A protein surface that mixes greasy side chains with charges of both signs poses an awkward problem: a binder has to cover the hydrocarbon without stranding polar groups away from water. The site here, on a bacterial repeat domain-containing protein from Cellulophaga, is such a mixture, with leucines, valine and isoleucine lying among arginines, glutamates and asparagines.

The target sequence is: MKKIAFILFLSFLSINVFPNTNINTVSSGVFDDFALTITATNGAVLKLIGNEETDQNSFQSGEVVRLVTRPAVGYKFSHWTGDVSGNRLIADVVMTGNKTVTAVFEKDY

The starting design, a 70-residue minibinder, is: MKVTAYIEEDRGGRGNILNVEVEDDNGKRKYYFVELKTRRPFTEEQLLELAERAIASESNLEIPDLEALQ

Here is the predicted structure of the unmutated complex.
Amino acid sequence: MKKIAFILFLSFLSINVFPNTNINTVSSGVFDDFALTITATNGAVLKLIGNEETDQNSFQSGEVVRLVTRPAVGYKFSHWTGDVSGNRLIADVVMTGNKTVTAVFEKDY
Amino acid sequence: MKVTAYIEEDRGGRGNILNVEVEDDNGKRKYYFVELKTRRPFTEEQLLELAERAIASESNLEIPDLEALQ
């Protein structure tokens, strides 16, 4: 089944996202950070904290990182290997140590 | 504000997932997911409604089938 992607300009959808800058300055402990290593061929993996994408490759102990796949054109998600397994499109990783995850994509006929 | 939405087959799940990406005017992106609990196709209008619901709720959603949209 081909993916259908469309871009919408929802000018009438006024989501008031005013950041509440209650500045809780969190200079967090780098010593307890764990590395998350992601490998993907014929696709990509996005890392989310909550609902927002992050570029981080290190996370504090106990942080939950949501992994979301973005297959390349002509490919589809197959499964996860490494510290995550299974074939659900979305995987949550609890950072309890260094983690290595591979997303496997296959040709979409 | 830009909204991108598309269906993806969730082979390990009970149905498809509607991916919803929202990009604000500053380039900040948020992601929402609607678990549809069916593999039946949805019209573009139905997908837009589901995307709007996910954005308005600021949460991921589960929708068992098309009848839940009525």

Nothing here is measured in a lab; every structure and outcome is a computed prediction. Each variant applies script-chosen swaps to the incumbent, the best binder so far.

The binder's Asp10 forms a salt bridge with target Arg88 and a hydrogen bond to the Leu89 backbone, while binder Tyr32 rests against target Asn51. Does D10E + Y32G compromise binding? Yes, it is predicted to, and the starting design stays. The variant has no reliable pose to inspect. A longer acid may fit poorly, or glycine may loosen the binder's third strand.

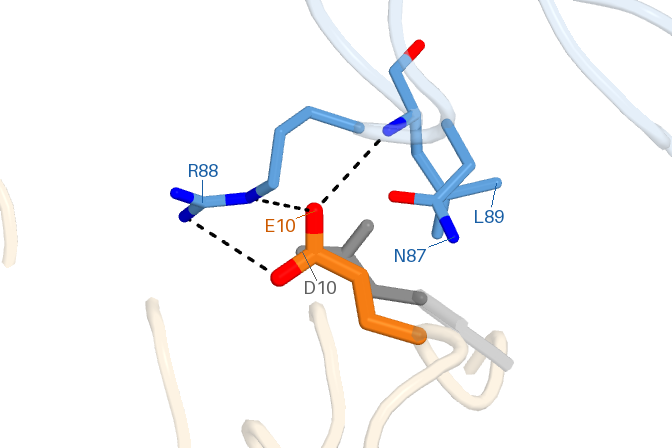
D10E beside target Asn87, Arg88 and Leu89, with the old side chain gray, the new one orange and target residues blue. These views use one predicted model apiece and draw its polar contacts as dashes; the discussion ignores those that don't recur across predictions.

In a binder loop, Gly12 shares a backbone hydrogen bond with target Asn87 and Gly13 grazes target Arg88; nearby, binder Ile17 lies against target Leu89 and Ile90. What happens to binding with G12R + G13Q + I17W? It is predicted to fall sharply. No dependable pose emerges, though all three swaps add bulk, so crowding is plausible.

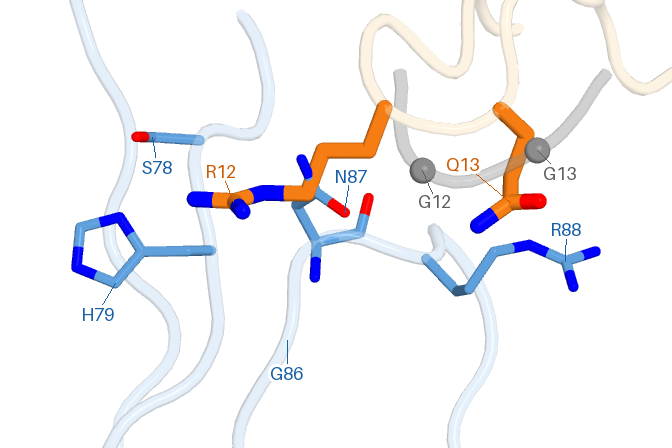
G12R + G13Q laid onto the earlier design's pose, near target Ser78, His79, Asn87 and Arg88.

Binder Glu8 touches target Leu89, and binder Phe33 covers target Leu48, Arg66, Val68 and Ile90. Does E8L + F33Q raise, lower or preserve binding? It greatly lowers predicted binding. The binder's placement is again uncertain. Taking a ring off that largely hydrophobic patch is a reasonable suspect, but the swaps cannot be separated.

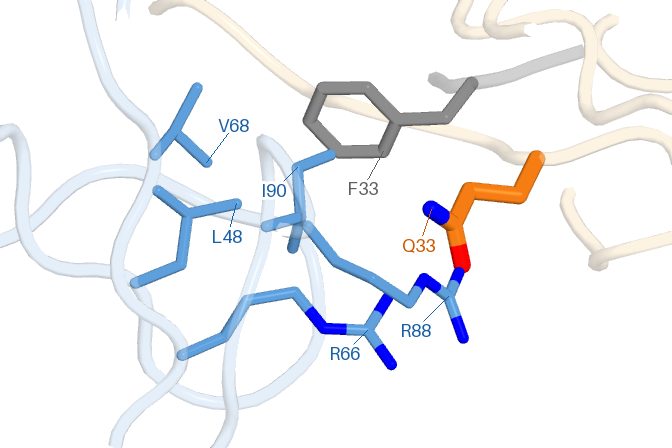
F33Q with target Leu48, Arg66, Val68 and Ile90.

Binder Tyr6 touches target Lys3 and hydrogen-bonds to Arg70, while binder Arg29 only brushes target Asn51, Glu52 and Glu53. Would one expect Y6F + R29K to bind less well than the incumbent? No, better binding is expected, and both swaps carry forward. The pose shifts: Phe6 lies against target Arg70, Lys29 remains peripheral, and a hydrogen bond to target Asn51 passes from binder Tyr31 to Tyr32. An aromatic face may suit that arginine better than a hydroxyl does.

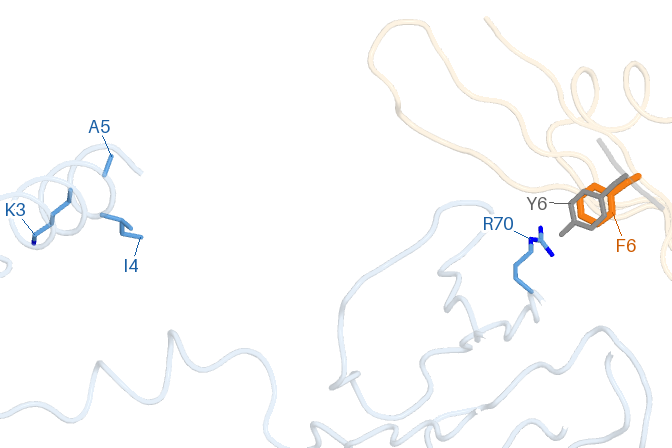
Y6F with target Lys3, Ile4, Ala5 and Arg70.

Binder Arg11 pairs with target Glu106 but also sits against the like-charged Lys76. Binder Tyr31 covers target Leu46 and Leu48 and hydrogen-bonds to Asn51 and Glu53; binder Leu66 has no lasting contact. Does R11P + Y31V + L66P compromise binding? No, it is a predicted improvement and becomes the incumbent. Pro11 meets target Phe77 and Asn87, while Val31 keeps target Leu48 and adds backbone bonding to Asn51. In the shifted pose, binder Lys29 pairs backbones with target Glu53, and binder Asn60 bonds to target Asn51. Relieved repulsion and valine's preference for strands may both help.

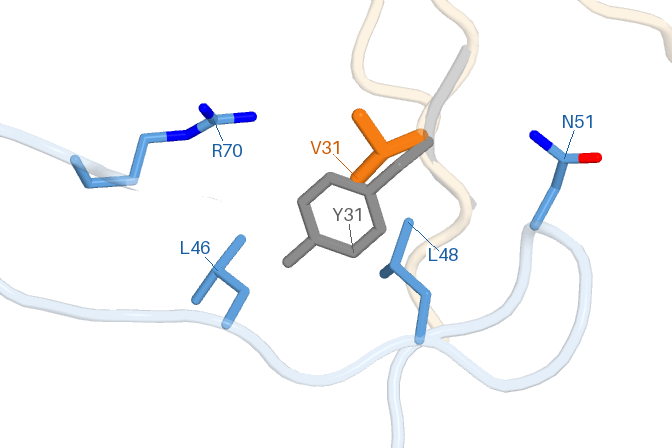
Y31V near target Leu46, Leu48, Asn51 and Arg70, with the old binder laid onto the new pose.

Binder Ile7 skims target Lys3 and Ile4, and Ala54, in the binder's helix, makes no regular contact. What happens to binding with I7A + A54T? It likely goes down, according to the prediction. Neither new residue engages the target, so direct contacts do not explain it; the binder's own packing may be disturbed.

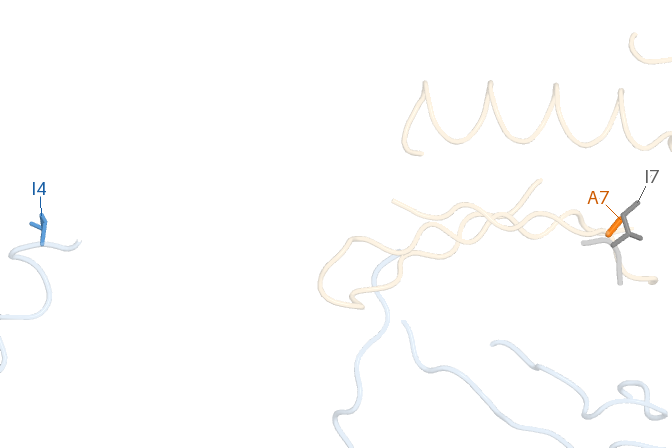
I7A beside target Ile4.

Binder Lys30 lies along target Asn51 and Glu52, while binder Glu67 is off the interface. Does K30F + E67D raise, lower or preserve binding? It raises predicted binding, and both swaps are kept. Phe30 touches the same pair, Asp67 stays uninvolved, and binder Lys28 loses its salt bridge to target Glu52 as the pose moves. A broad ring may cover this loop better than a flexible lysine does.

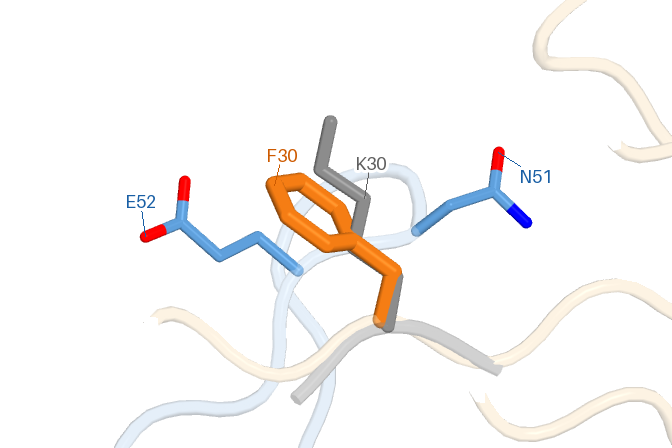
K30F with target Asn51 and Glu52.

Binder Gly12 bonds to the backbone of target Asn87, and binder Asn60 hydrogen-bonds to target Asn51. Would one expect G12D + N60W to bind less well? Yes, much weaker binding is expected. Asp12 still bonds to Asn87, though no longer backbone to backbone, and Trp60 leaves Asn51 for target Ile90. Binder Asp10 also loses its hold on target Leu89, suggesting that the new packing cannot repay the disrupted bonds.

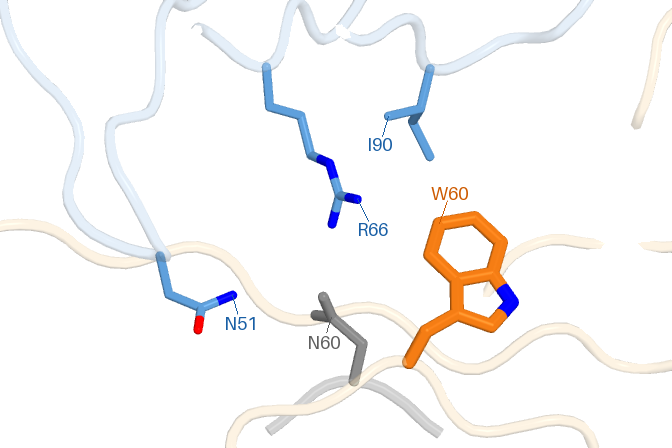
N60W with target Asn51, Arg66 and Ile90.

Binder Glu8 now pairs with target Arg70 and touches Leu89, binder Pro11 meets target Phe77 and Asn87, and binder Phe30 covers target Asn51 and Glu52. Does E8W + P11K + F30T compromise binding? Yes, severely, in the prediction. Trp8 reaches target Pro71 and Leu89 but forfeits the salt bridge, Lys11 brings positive charge near target Lys76, and Thr30 retains only Asn51. Any of these could contribute.

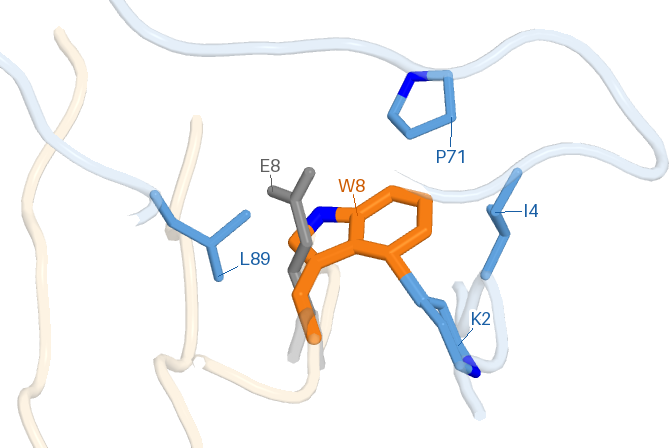
E8W near target Lys2, Ile4, Pro71 and Leu89, with the old binder laid onto the new pose.

The binder's Phe6 leans on target Arg70, and its Phe30 on target Asn51 and Glu52. What happens to binding with F6D + F30L? It is predicted to drop. Asp6 finds no lasting partner, Leu30 keeps only Glu52, and binder Glu8 and Asn19 lose their bonds to Arg70. An acid near arginine sounds attractive, but aspartate may be too short to reach from here.

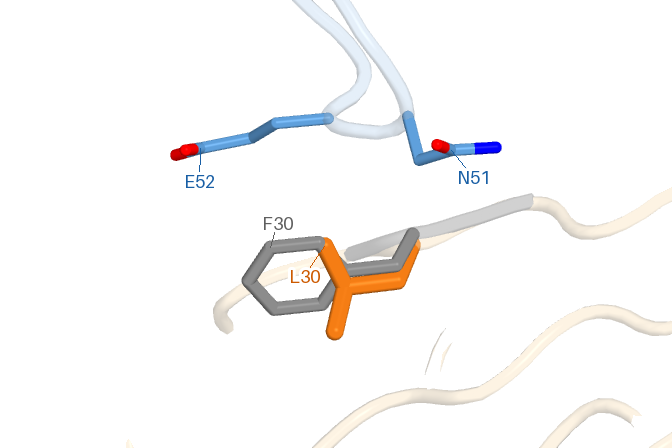
F30L with target Asn51 and Glu52.

On the binder's second strand, Asn19 hydrogen-bonds to target Arg70 and Glu21 forms a salt bridge with it; on the third, Phe33 covers target Leu48, Val68 and Ile90. Does N19F + E21D + F33S raise, lower or preserve binding? It raises predicted binding, giving a new incumbent. Phe19 settles onto target Val68, Leu89 and Ile90, Asp21 keeps the salt bridge, and Ser33 only grazes target Arg66 and Ile90. The job of covering the hydrophobic patch seems to pass between strands, which may be why losing Phe33 is tolerated here, unlike in E8L + F33Q.

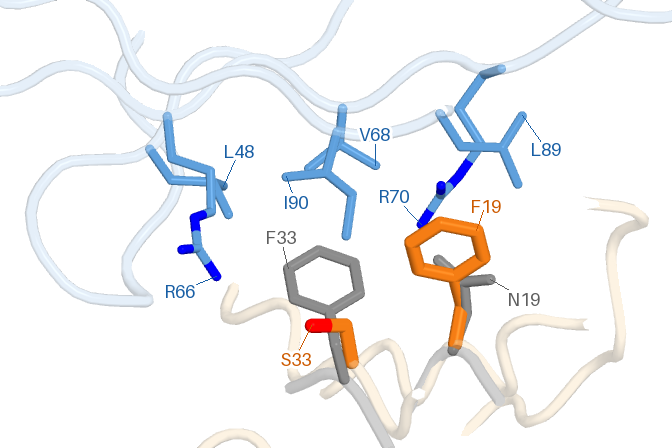
N19F + F33S with target Leu48, Arg66, Val68, Arg70, Leu89 and Ile90.

The binder's loop residue Arg40 and helix residues Leu50 and Ala54 have no persistent target contacts. Would one expect R40K + L50I + A54T to bind less well? Yes, far weaker binding is expected. The replacements also stay clear, and binder Lys29 slipping off target Glu53's side hardly explains so large a drop. A54T appears in both this and an earlier loss, hinting at a packing problem within the binder, but it is not tested alone.

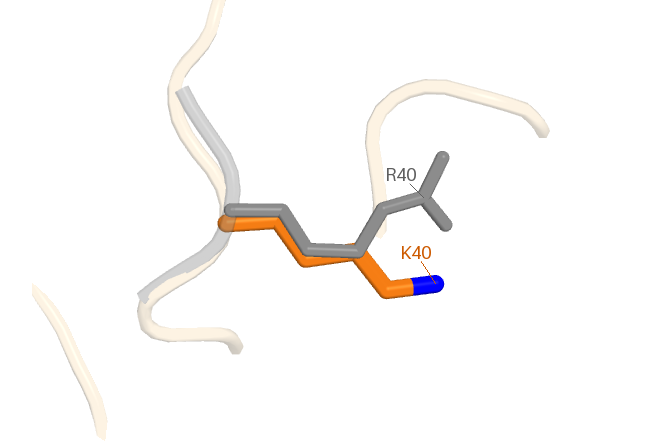
R40K, with no target residue close enough to draw.

Binder Pro11 now nestles against target Asn87 and Leu89, while binder Glu58 just reaches target Asn51. Does P11Q + E58Y compromise binding? Yes, by a large predicted margin. The pose moves, Gln11 merely brushes Asn87, and Tyr58 gains nothing. Proline's compact ring may both fill this spot and hold the loop in shape.

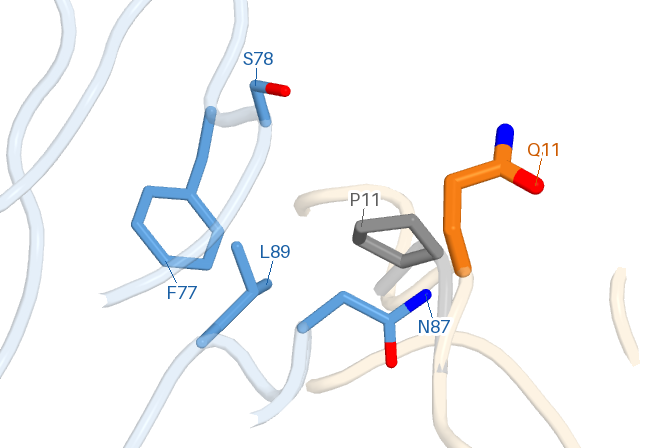
P11Q with target Phe77, Ser78, Asn87 and Leu89.

With binder Pro11 still against target Asn87 and Leu89, and binder Glu35 paired with target Arg88, what happens to binding with P11V + E35R? The prediction is that it falls. Val11 only skims Asn87, Arg35 has no stable partner, and binder Asp10 loses its own salt bridge to Arg88. The charge reversal may repel that arginine, though losing proline could matter too.

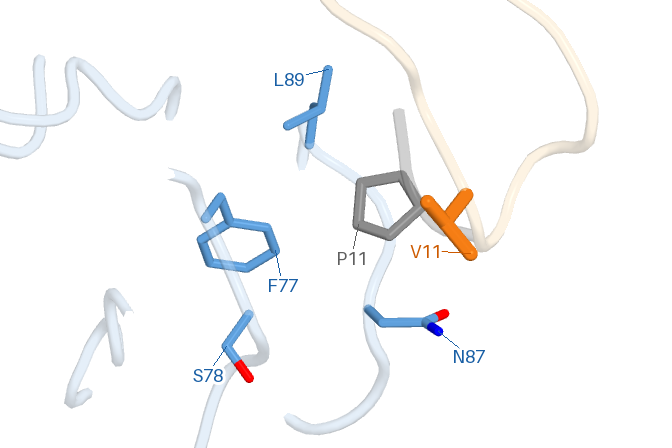
P11V with target Phe77, Ser78, Asn87 and Leu89.

Binder Phe6 contacts target Arg70, and binder Ile17 contacts target Leu89 and Ile90. Does F6D + I17W raise, lower or preserve binding? It lowers predicted binding. Asp6 again fails to engage, and Trp17 reaches only the partners isoleucine already has. The extra bulk apparently does not make up for the missing ring at position 6.

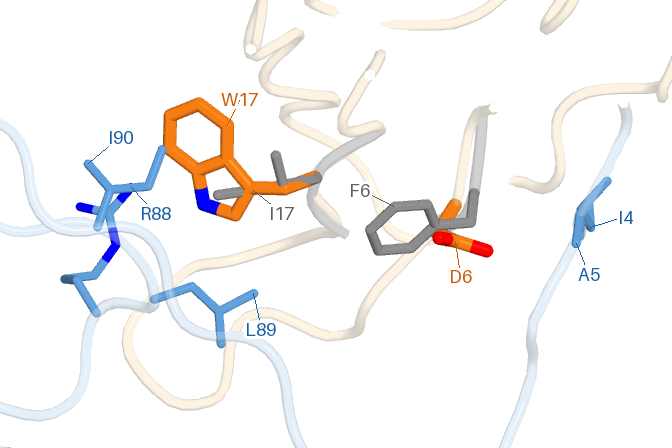
F6D + I17W near target Ile4, Ala5, Arg88, Leu89 and Ile90, with the old binder laid onto the new pose.

Binder Asn16, on the second strand, and Phe42 and Leu69, in loops, make no sustained contact with the target. Would one expect N16L + F42L + L69V to bind less well? Yes, weaker binding is expected. The new residues remain uninvolved, but the pose shifts, binder Gly12 loses its bond to target Asn87, and binder Lys37 approaches the like-charged target Arg88. The effect is probably indirect.

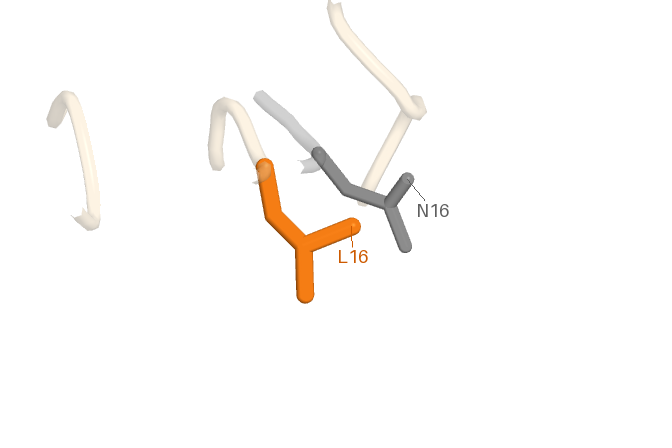
N16L, with no target residue near enough to show.

Binder Asp10 bonds to target Arg88 and the Leu89 backbone, while binder Val31 touches target Leu48 and pairs with Asn51. Does D10Y + V31Y compromise binding? Yes, the predicted loss is large. Tyr10 keeps the packing but gives up both the salt bridge and the hydrogen bond. Tyr31 regains target Leu46 and Glu53, while binder Gly12, Phe19 and Lys29 each lose contact elsewhere. Added aromatic surface seems a poor trade for well-placed polar bonds.

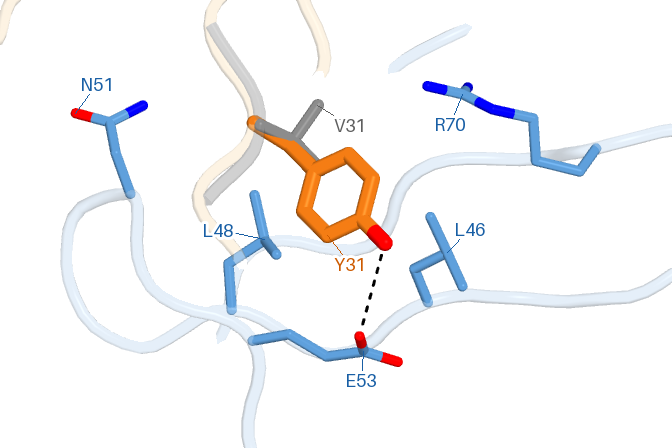
V31Y with target Leu46, Leu48, Asn51, Glu53 and Arg70.

Binder Phe6 rests on target Arg70, and binder Phe19 on target Val68, Leu89 and Ile90. What happens to binding with F6Y + F19E? It is expected to go down. Tyr6 still meets Arg70, but Glu19 makes only glancing contact with the target. A carboxylate is costly to bury, so it probably leaves the greasy patch poorly covered.

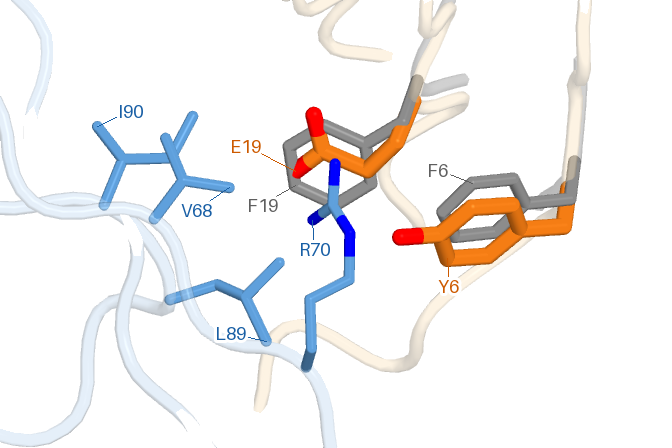
F6Y + F19E with target Val68, Arg70, Leu89 and Ile90.

Binder Lys29 lies against target Glu53 and pairs with its backbone, while binder Asn60 hydrogen-bonds to target Asn51. Does K29R + N60G raise, lower or preserve binding? It lowers predicted binding steeply. Arg29 keeps those contacts and adds a salt bridge to Glu53, but Gly60 lets go of the target. An exposed salt bridge may be worth less than the lost hydrogen bond and a possibly firmer loop.

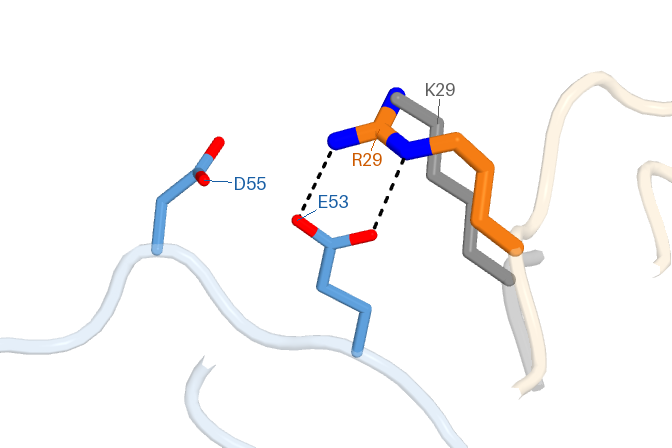
K29R near target Glu53 and Asp55, with the old binder laid onto the new pose.

The best design overall carries Y6F + R29K, R11P + Y31V + L66P, K30F + E67D and N19F + E21D + F33S. It is predicted to bind far better than the start, with a confidently modelled interface.

Its sequence is: MKVTAFIEEDPGGRGNILFVDVEDDNGKKFVYSVELKTRRPFTEEQLLELAERAIASESNLEIPDPDALQ

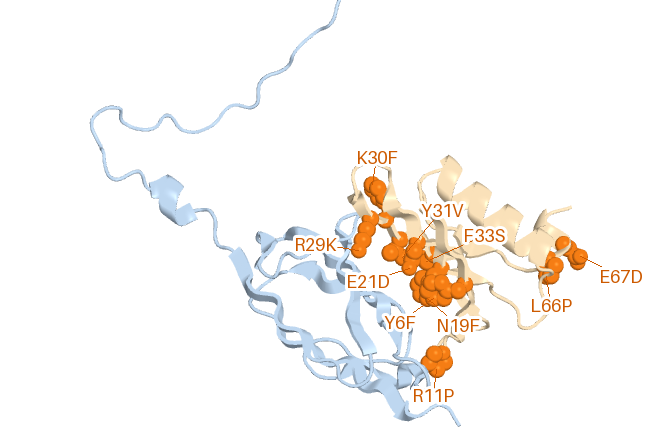
The final complex, with the target pale blue, the binder pale orange and side chains that differ from the start as orange spheres.

What does this target want? Since the swaps come in groups, each position's role is an inference. The predictions favor hydrophobic cover for target Val68, Leu89 and Ile90, supplied by binder Phe19 with help from Ile17. They also favor a strand that pairs backbones with target Asn51 and Glu53 through binder Val31 and Lys29, with the rings of Phe30 and Tyr32 alongside and Asn60 offering a hydrogen bond.

The target's arginines call for carefully placed partners: an aromatic ring at binder position 6 and an acid at 21 for Arg70, and binder Asp10 and Glu35 for Arg88. Beside target Asn87 and Leu89, the favored binder loop is compact, running Asp10, Pro11, Gly12.

The predictions disfavor variants that enlarge that loop's residues, put positive charge at binder positions 11 or 35, replace the rings at 6 or 19 with acids, shrink Phe30 or remove Asn60. They also argue for care away from the interface, where even conservative swaps can bring a large predicted loss.